Student: The target is a 4Fe-4S ferredoxin-type domain-containing protein from Alphaproteobacteria: MGPEKLAALSRRVEAVGFLILGGFHTQPGHAGEGGDTGEGGDTGERFPRAGDGRVARTLILAGNAGPALWRAFRAAPEASDGAPDPLDRYTRRTLGAVAGASGLAVVFPFDRPWWPFQSWALAVGGFSQSPMGVLAHHRYGPWAGLRAAFVSGERFAAFAQDGTPGPCPACEEKPCIAACPAHALGPRGYDVPRCLAHLAATPGPACLSGCLARVACPWGMPYRQQEEQARFHMRAFTAWDTGSANKGT

The starting design is a 67-residue minibinder: FTIADYVMQHKDDVETLKKFIKAMKNHLPGEEKILKILDQLLEKDEFDEEDVEKIVDIAQQKFQSAF

Here is the predicted structure of the unmutated complex.
């Protein structure tokens, strides 16, 4: 894929409220090392097939940061049609069309079988593990949502190895940990059951308007979710605690 | 981030996964087939790769991405 086609892909993705987070080659690029981008490549990872059935050689990660996705989604038919999983359906419809127009295969975090999107984000570069479960990005902080991966059987020069670090190794204070009122975050990671129990224990904790730990992160402040979007995600996350856990599946 | 990501991050931690399985059961009333699978998993002392795949599949199928 040449520079003009990559720019066109980026424009198509942005037109529907998403952005390109980067990409990587699914096989090693070093001389003298054997490599196979098929199932089990050099890393032992399985990758989706390209749209023409070829073995994957380049994976391009798409996601969202800032208000653009919510604005586009709120105007879309999925947001008001009363059917389950409206953001997932919007994402599949719009980024599926982008993939088709670009001659690429696409997979989504909500696909079955499960795809390891966080591992792919780490391979893209600029992301690090965080105490919050979500990855943190050097520019977008914890606000980079992982929404799709495009797959090509071609090796794109634009996505040569990227060693950009994420912010969390350089973050000494980790204010996200102290900001969690459920004490669900720490060196052992994110205790999801503890967090969910807290969200169910009192009607309307501040966490229902958005994760307080996530808001405490100093990276990516211009890309924070507005309250309406944050409440949407928190309601989806807590649906299983309100007796409506099955609607949206 | 998905609940499936959480399960995979703890694939070697039986006690954490059992705590999560118990939490899932509280939100699956009327899902008799799935509840039987979860009860069988709770009886085991350790989880092999197939067991972890069952937990991931149920979590991904029944619980939406939170973020």
């Amino acid at each position: 894929m040449g520079p003009e086609k990559l720019a066109a892909l980026s424009r198509r993705v942005e037109a529907v409220g998403f952005l390109i987070l980067g990409g990587f080659h699914t096989q090693p690029g070093h001389a003298g090392e054997g490599g196979d981008t098929g199932e089990g490549g050099d890393t032992g990872e399985r990758f989706p097939r390209a749209g023409d059935g070829r073995v994957a050689r380049t994976l391009i990660l798409a996601g969202n940061a800032g208000p653009a996705l919510w604005r586009a989604f709120r105007a879309a038919p999925e947001a008001s049609d009363g059917a389950p999983d409206p953001l997932d359906r919007y994402t599949r419809r719009t980024l599926g069309a982008v993939a088709g127009a670009s001659g690429l295969a696409v997979v989504f975090p909500f696909d079955r079988p499960w795809w390891p999107f966080q591992s792919w984000a780490l391979a893209v570069g600029g992301f690090s593990q965080s105490p919050m479960g979500v990855l943190a990005h050097h520019r977008y902080g914890p606000w980079a949502g992982l929404r799709a991966a495009f797959v090509s059987g071609e090796r794109f020069a634009a996505f040569a190895q990227d060693g950009t670090p994420g912010p969390c190794p350089a973050c000494e204070e980790k204010p996200c940990i102290a900001a969690c009122p459920a004490h669900a975050l720490g060196p052992r990671g994110y205790d999801v059951p503890r967090c969910l129990a807290h969200l169910a224990a009192t009607p309307g904790p501040a966490c229902l308007s958005g994760c307080l730990a996530r808001v405490a992160c100093p990276w990516g402040m211009p890309y924070r979710q507005q309250e309406e979007q944050a409440r949407f995600h928190m309601r989806a996350f807590t649906a299983w605690d309100t007796g409506s856990a099955n609607k949206g599946t | 981030f998905t609940i499936a990501d959480y399960v995979m991050q703890h694939k070697d931690d039986v006690e954490t996964l059992k705590k999560f399985i118990k939490a899932m059961k509280n939100h699956l009333p009327g899902e008799e087939k799935i509840l039987k699978i979860l009860d069988q998993l709770l009886e085991k002392d350790e989880f092999d790769e197939e067991d972890v795949e069952k937990i991931v599949d149920i979590a991904q199928q029944k619980f939406q991405s939170a973020f």

Where do they meet?

Tutor: The binder's first and fourth helices meet target Trp114, flanked by target Arg112 and Gln118. Binder Phe1 and Tyr6 reach target Val134 and Pro193 respectively, and the binder's tail lies against target Met234 and Phe237. Every structure and binding effect we discuss is computed, not measured.

Student: What about binder mutations Met24Ile and His27Thr?

Tutor: In helix 2, Met24 grazes target Trp240, while His27 hydrogen-bonds to that residue's backbone and to target Asp241. The pair underperforms the start in silico. No reliable pose emerges, but threonine may be too short for those bonds.

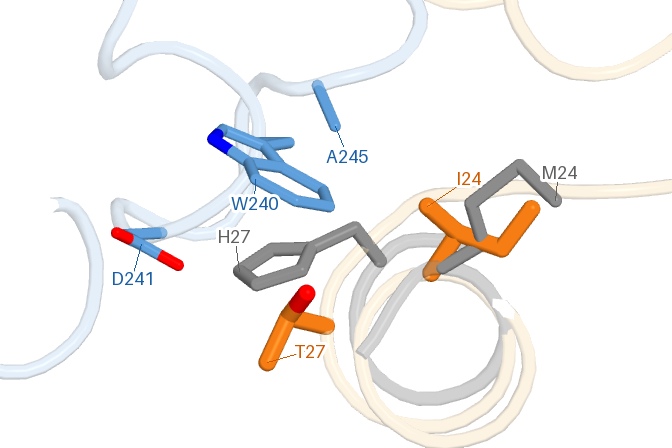
Met24Ile and His27Thr on the earlier pose near target Trp240 and Asp241, with old side chains gray, new ones orange and target residues blue. Dashes in these pictures mark polar contacts in a single prediction; some don't hold up in repeat predictions, and the text doesn't count them.

Student: And Gln64Gly with Ser65Ala, in the tail?

Tutor: Gln64 brushes target Asp85, Asp88 and Gly248, and Ser65 brushes target Ala236. The change is predicted to be advantageous and becomes the running best. Ala65 meets target Thr249, and binder Phe67's backbone bonds to target Arg214. Glycine's flexibility may help the tail settle, though neither mutation is isolated.

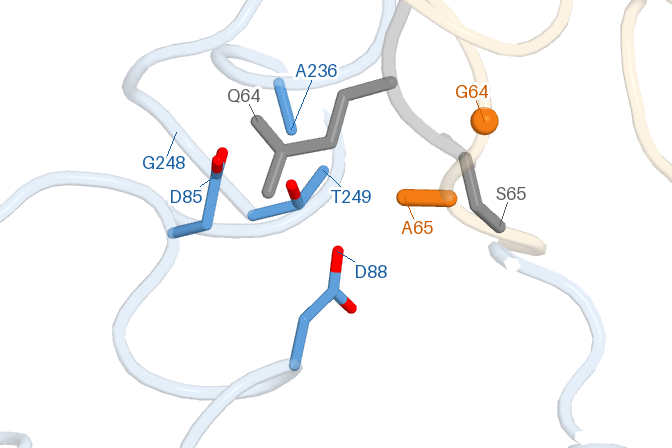
Gln64Gly and Ser65Ala near target Asp85, Ala236 and Thr249.

Student: How does Phe1Asn with Lys62Ile fare?

Tutor: Phe1 nestles among target Gln118, Gly133, Val134, Tyr190 and Val192; Lys62, in helix 4, skims target Ala236. This round is predicted to be severely damaging. There is no dependable pose, but small, polar asparagine probably suits that largely hydrophobic patch poorly.

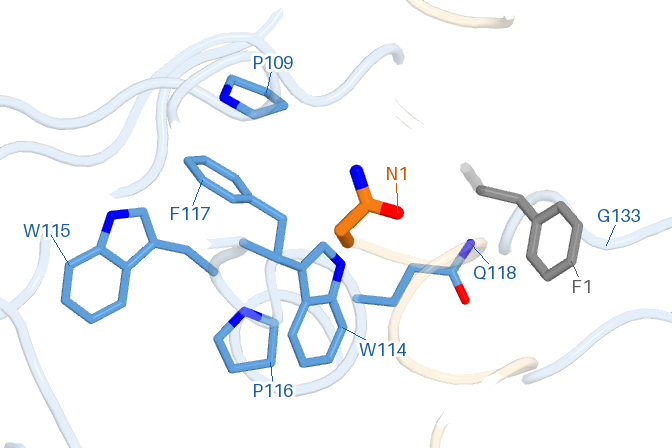
Phe1Asn on the earlier pose, near target Gln118 and Gly133.

Student: And Phe1His with Phe67Glu?

Tutor: Phe1 occupies that same patch, and Phe67 rests against target Tyr190, Met234 and Phe237. The variant underperforms badly in silico. Its placement is uncertain; losing both terminal phenylalanines plausibly removes hydrophobic anchors.

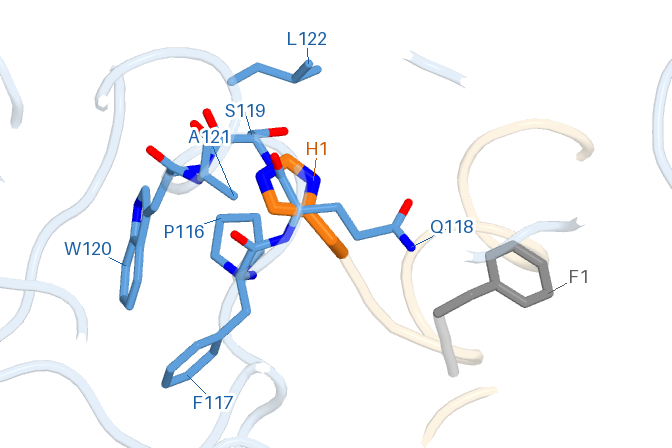
Phe1His on the earlier pose, near target Phe117 and Gln118.

Student: What does Ala4Met do alone?

Tutor: Ala4, in helix 1, sits against target Trp114. Methionine is predicted to be highly damaging. No convincing pose results, perhaps because only a small side chain fits beside that ring.

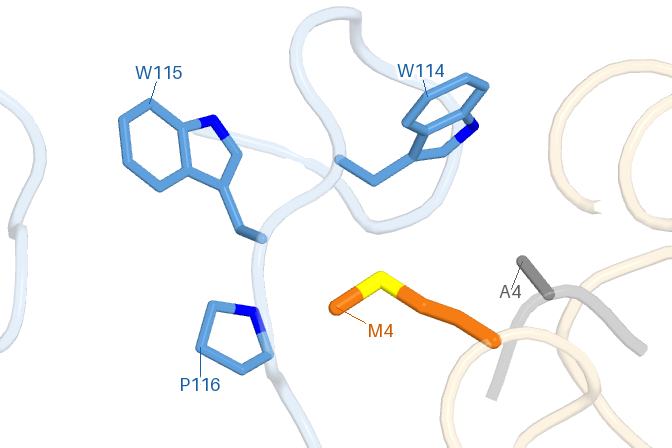
Ala4Met beside target Trp114, Trp115 and Pro116.

Student: What about Pro29His with Lys62Ile?

Tutor: Loop residue Pro29 has no lasting partner, and Lys62 skims target Ala236. The pair underperforms in silico. His29 grazes target Thr242 and Ile62's backbone bonds to target Lys247, but binder Asp5 and Gln60 lose hydrogen bonds, which may outweigh the gains.

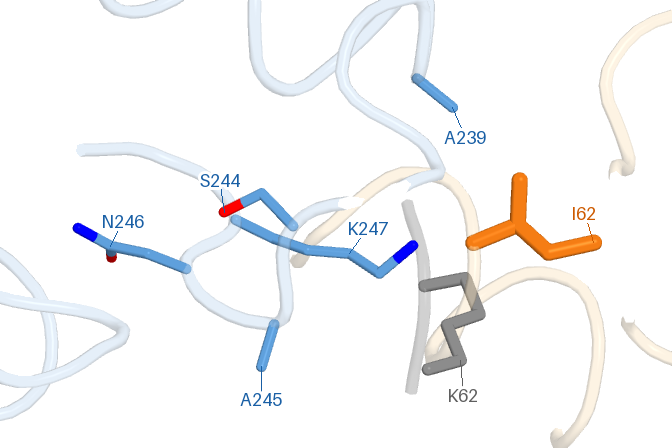
Lys62Ile near target Ala239 and Lys247.

Student: And Val56Leu with Ala65Ser?

Tutor: Val56, in helix 4, touches target Trp114, and Ala65 touches target Thr249. This variant greatly outperforms the running best in silico and replaces it. The restored Ser65 keeps that contact, while Leu56 lies against target Arg112, which gains a salt bridge from binder Glu53 and a hydrogen bond from binder Gln60. Fuller engagement of the arginine may explain the pair's advantage.

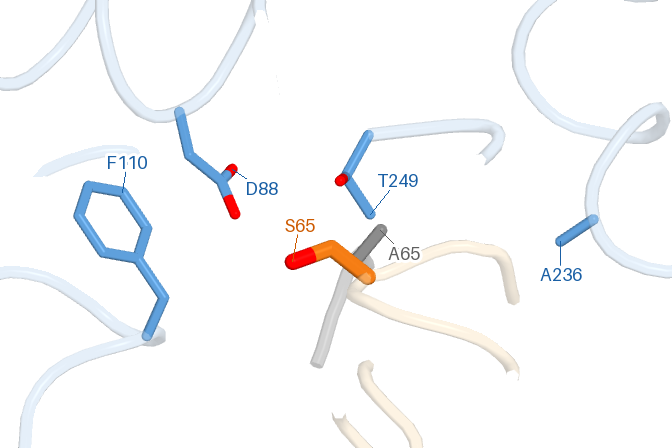
Ala65Ser near target Ala236 and Thr249.

Student: How about Ala66Ser?

Tutor: Ala66, in the tail, rests on target Phe237. Serine is predicted to be damaging. The pose shifts and Ser66 only brushes target His233, suggesting that a hydroxyl suits the aromatic surface less than a plain methyl does.

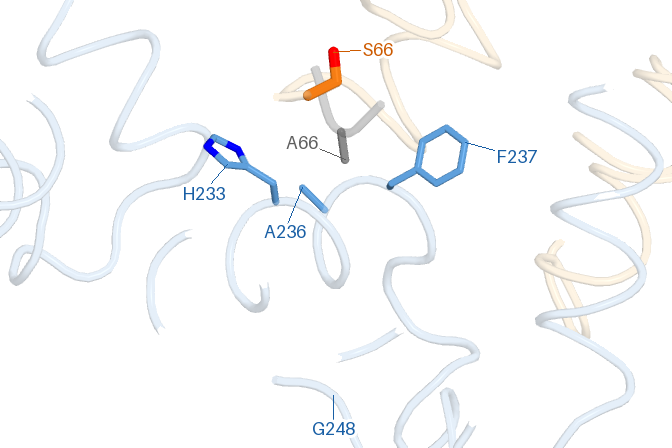
Ala66Ser near target His233 and Phe237.

Student: What happens with Lys19Glu and Asp57Asn?

Tutor: Lys19, in helix 2, leans on target Pro193; Asp57, in helix 4, forms a salt bridge with target Arg112. The pair underperforms sharply in silico. Glu19 retains the proline contact, while Asn57 offers the arginine only a hydrogen bond. Losing the charge pair is a plausible cause, though the reversal at 19 could contribute.

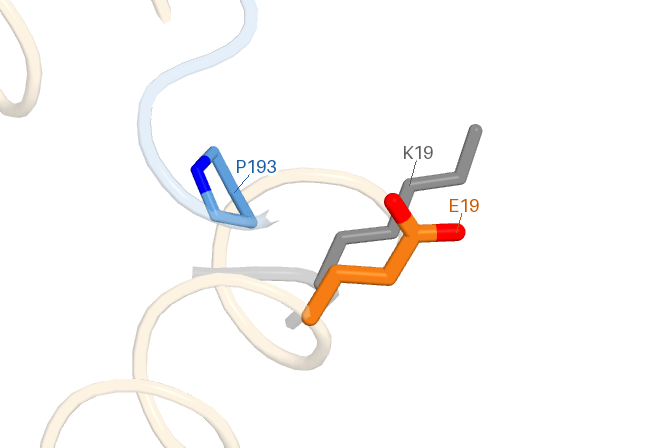
Lys19Glu beside target Pro193.

Student: And Ala4Ser with Pro29Gln?

Tutor: Ala4 now only grazes target Trp114, and Pro29 still lacks a stable partner. The round is predicted to be damaging. Local contacts stay alike and explain little, though binder Gln9 loses its bond to target Gln118, and binder Phe63 trades target Leu196 and Phe237 for Thr238.

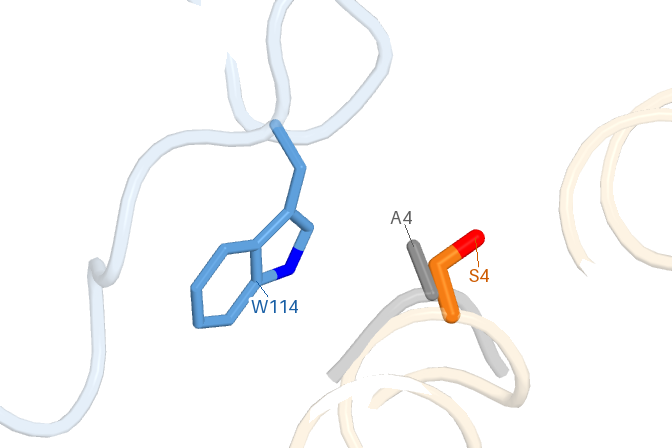
Ala4Ser beside target Trp114.

Student: What of Asp5Asn?

Tutor: Asp5, in helix 1, hydrogen-bonds to target Trp114. The mutation is predicted to be very damaging. Asn5 turns to target Gln118, which loses its bond with binder Gln9. A carboxylate is probably the better acceptor for the tryptophan's ring NH.

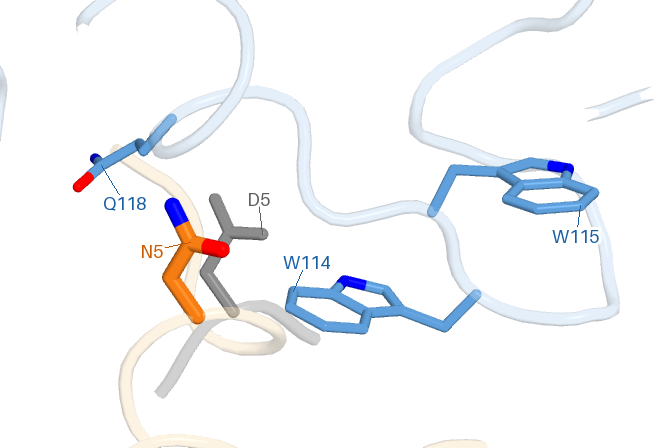
Asp5Asn near target Trp114 and Gln118.

Student: And Phe20Leu?

Tutor: Phe20, in helix 2, contacts target Val192 and Leu196. Leucine outperforms it in silico and is carried forward. The pose shifts: Leu20 meets target Pro193, binder Ile3 reaches target Leu196, and binder His27 bonds to target Thr238's backbone. The smaller side chain may let the helices seat better.

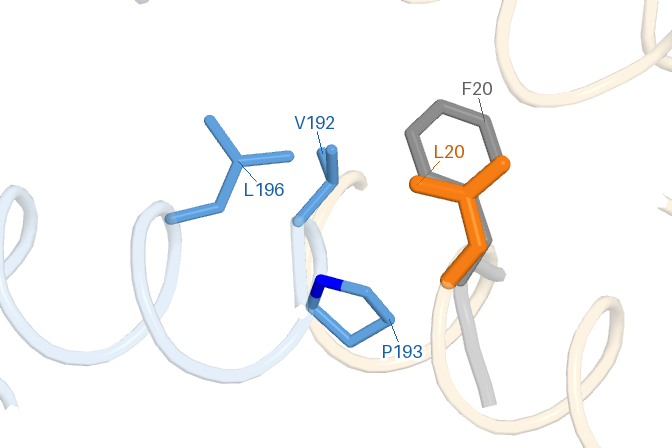
Phe20Leu near target Val192, Pro193 and Leu196.

Student: How do Tyr6Leu and Lys19Leu fare?

Tutor: Tyr6, in helix 1, covers target Val192 and Pro193, and Lys19 also touches that proline. Together the mutations underperform heavily in silico. Without a trustworthy pose the cause is unclear, but leucine may not replace the ring's broad surface.

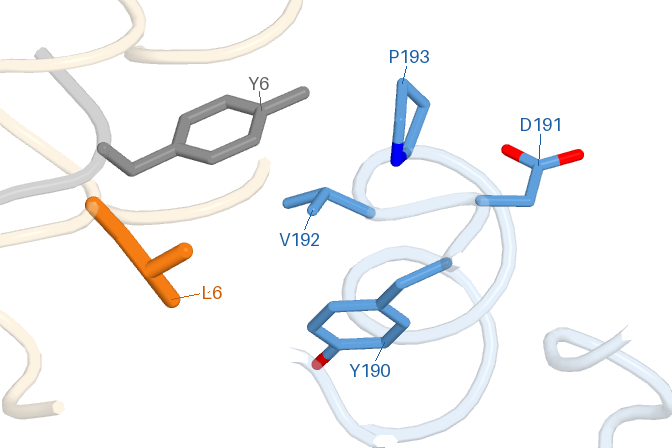
Tyr6Leu near target Val192 and Pro193.

Student: And Tyr6Val with Ser65Glu?

Tutor: Tyr6 covers those same residues, while Ser65 lightly touches target His233, Ala236 and Phe237. The pair is predicted to be strongly damaging. Val6 keeps only target Val192, and Glu65 remains peripheral. Lost ring packing on the proline would fit both rounds at position 6, though neither isolates it.

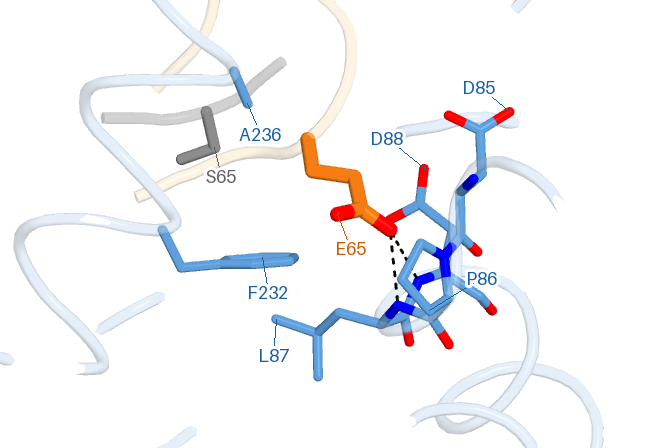
Ser65Glu near target Asp88 and Ala236, with the old binder laid onto the new pose.

Student: What about Leu20Trp?

Tutor: Leu20 sits against target Pro193. Tryptophan underperforms by a wide margin in silico. It merely skims target Val192, Pro193 and Leu196, and binder Ile3 loses target Leu196. With leucine also ahead of phenylalanine, space here appears limited.

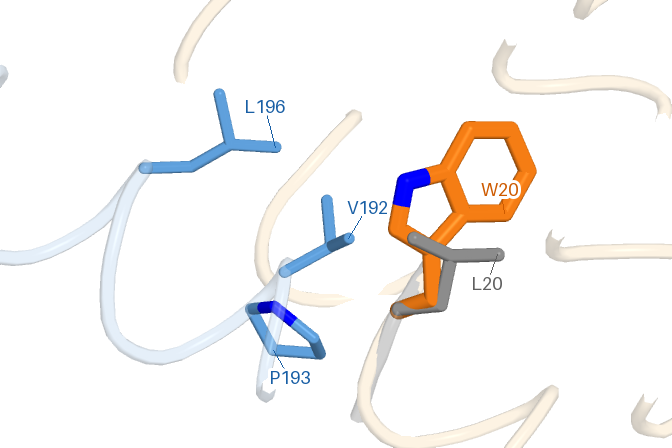
Leu20Trp near target Val192, Pro193 and Leu196.

Student: And Phe63Asp with Ala66Val?

Tutor: In the tail, Phe63 lies on target Thr238 and Ala239; Ala66 touches target Phe237 and bonds through its backbone to target Arg214. This round is predicted to be severely damaging. The pose shifts, both new residues only graze target Ala236, and binder Gly64 loses its backbone bond to it. Added charge and bulk may together unseat the tail.

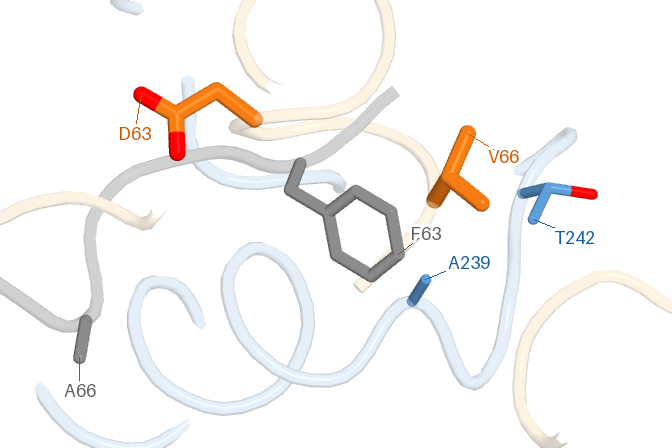
Phe63Asp and Ala66Val near target Ala239 and Thr242, with the old binder laid onto the new pose.

Student: Which design ranks highest overall?

Tutor: The one carrying Phe20Leu, Val56Leu and Gln64Gly, which far outperforms the start in silico and has a confidently modelled interface: FTIADYVMQHKDDVETLKKLIKAMKNHLPGEEKILKILDQLLEKDEFDEEDVEKILDIAQQKFGSAF

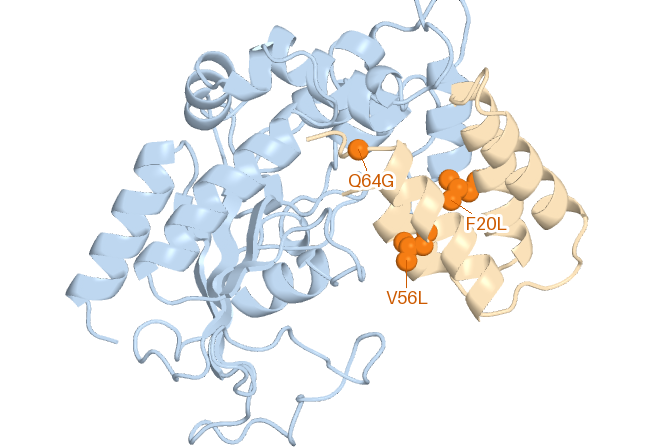
The final complex, with the target pale blue, the binder pale orange and side chains that differ from the start as orange spheres.

Student: So what does this target want from a binder?

Tutor: The predictions favor a small Ala4 and an acidic Asp5 near target Trp114, a medium hydrophobic Leu20 against target Pro193, and Ala66 on target Phe237. Single mutations support each of these.

Paired mutations give less certain support to aromatic binder residues at 1, 6, 63 and 67, and to His27, Leu56 and a flexible Gly64. They also point to keeping binder Asp57 charged opposite target Arg112.

The predictions argue against bulk at binder positions 4 and 20, neutralizing Asp5 or Asp57, and putting polar side chains where the binder's ends meet hydrophobic target surface.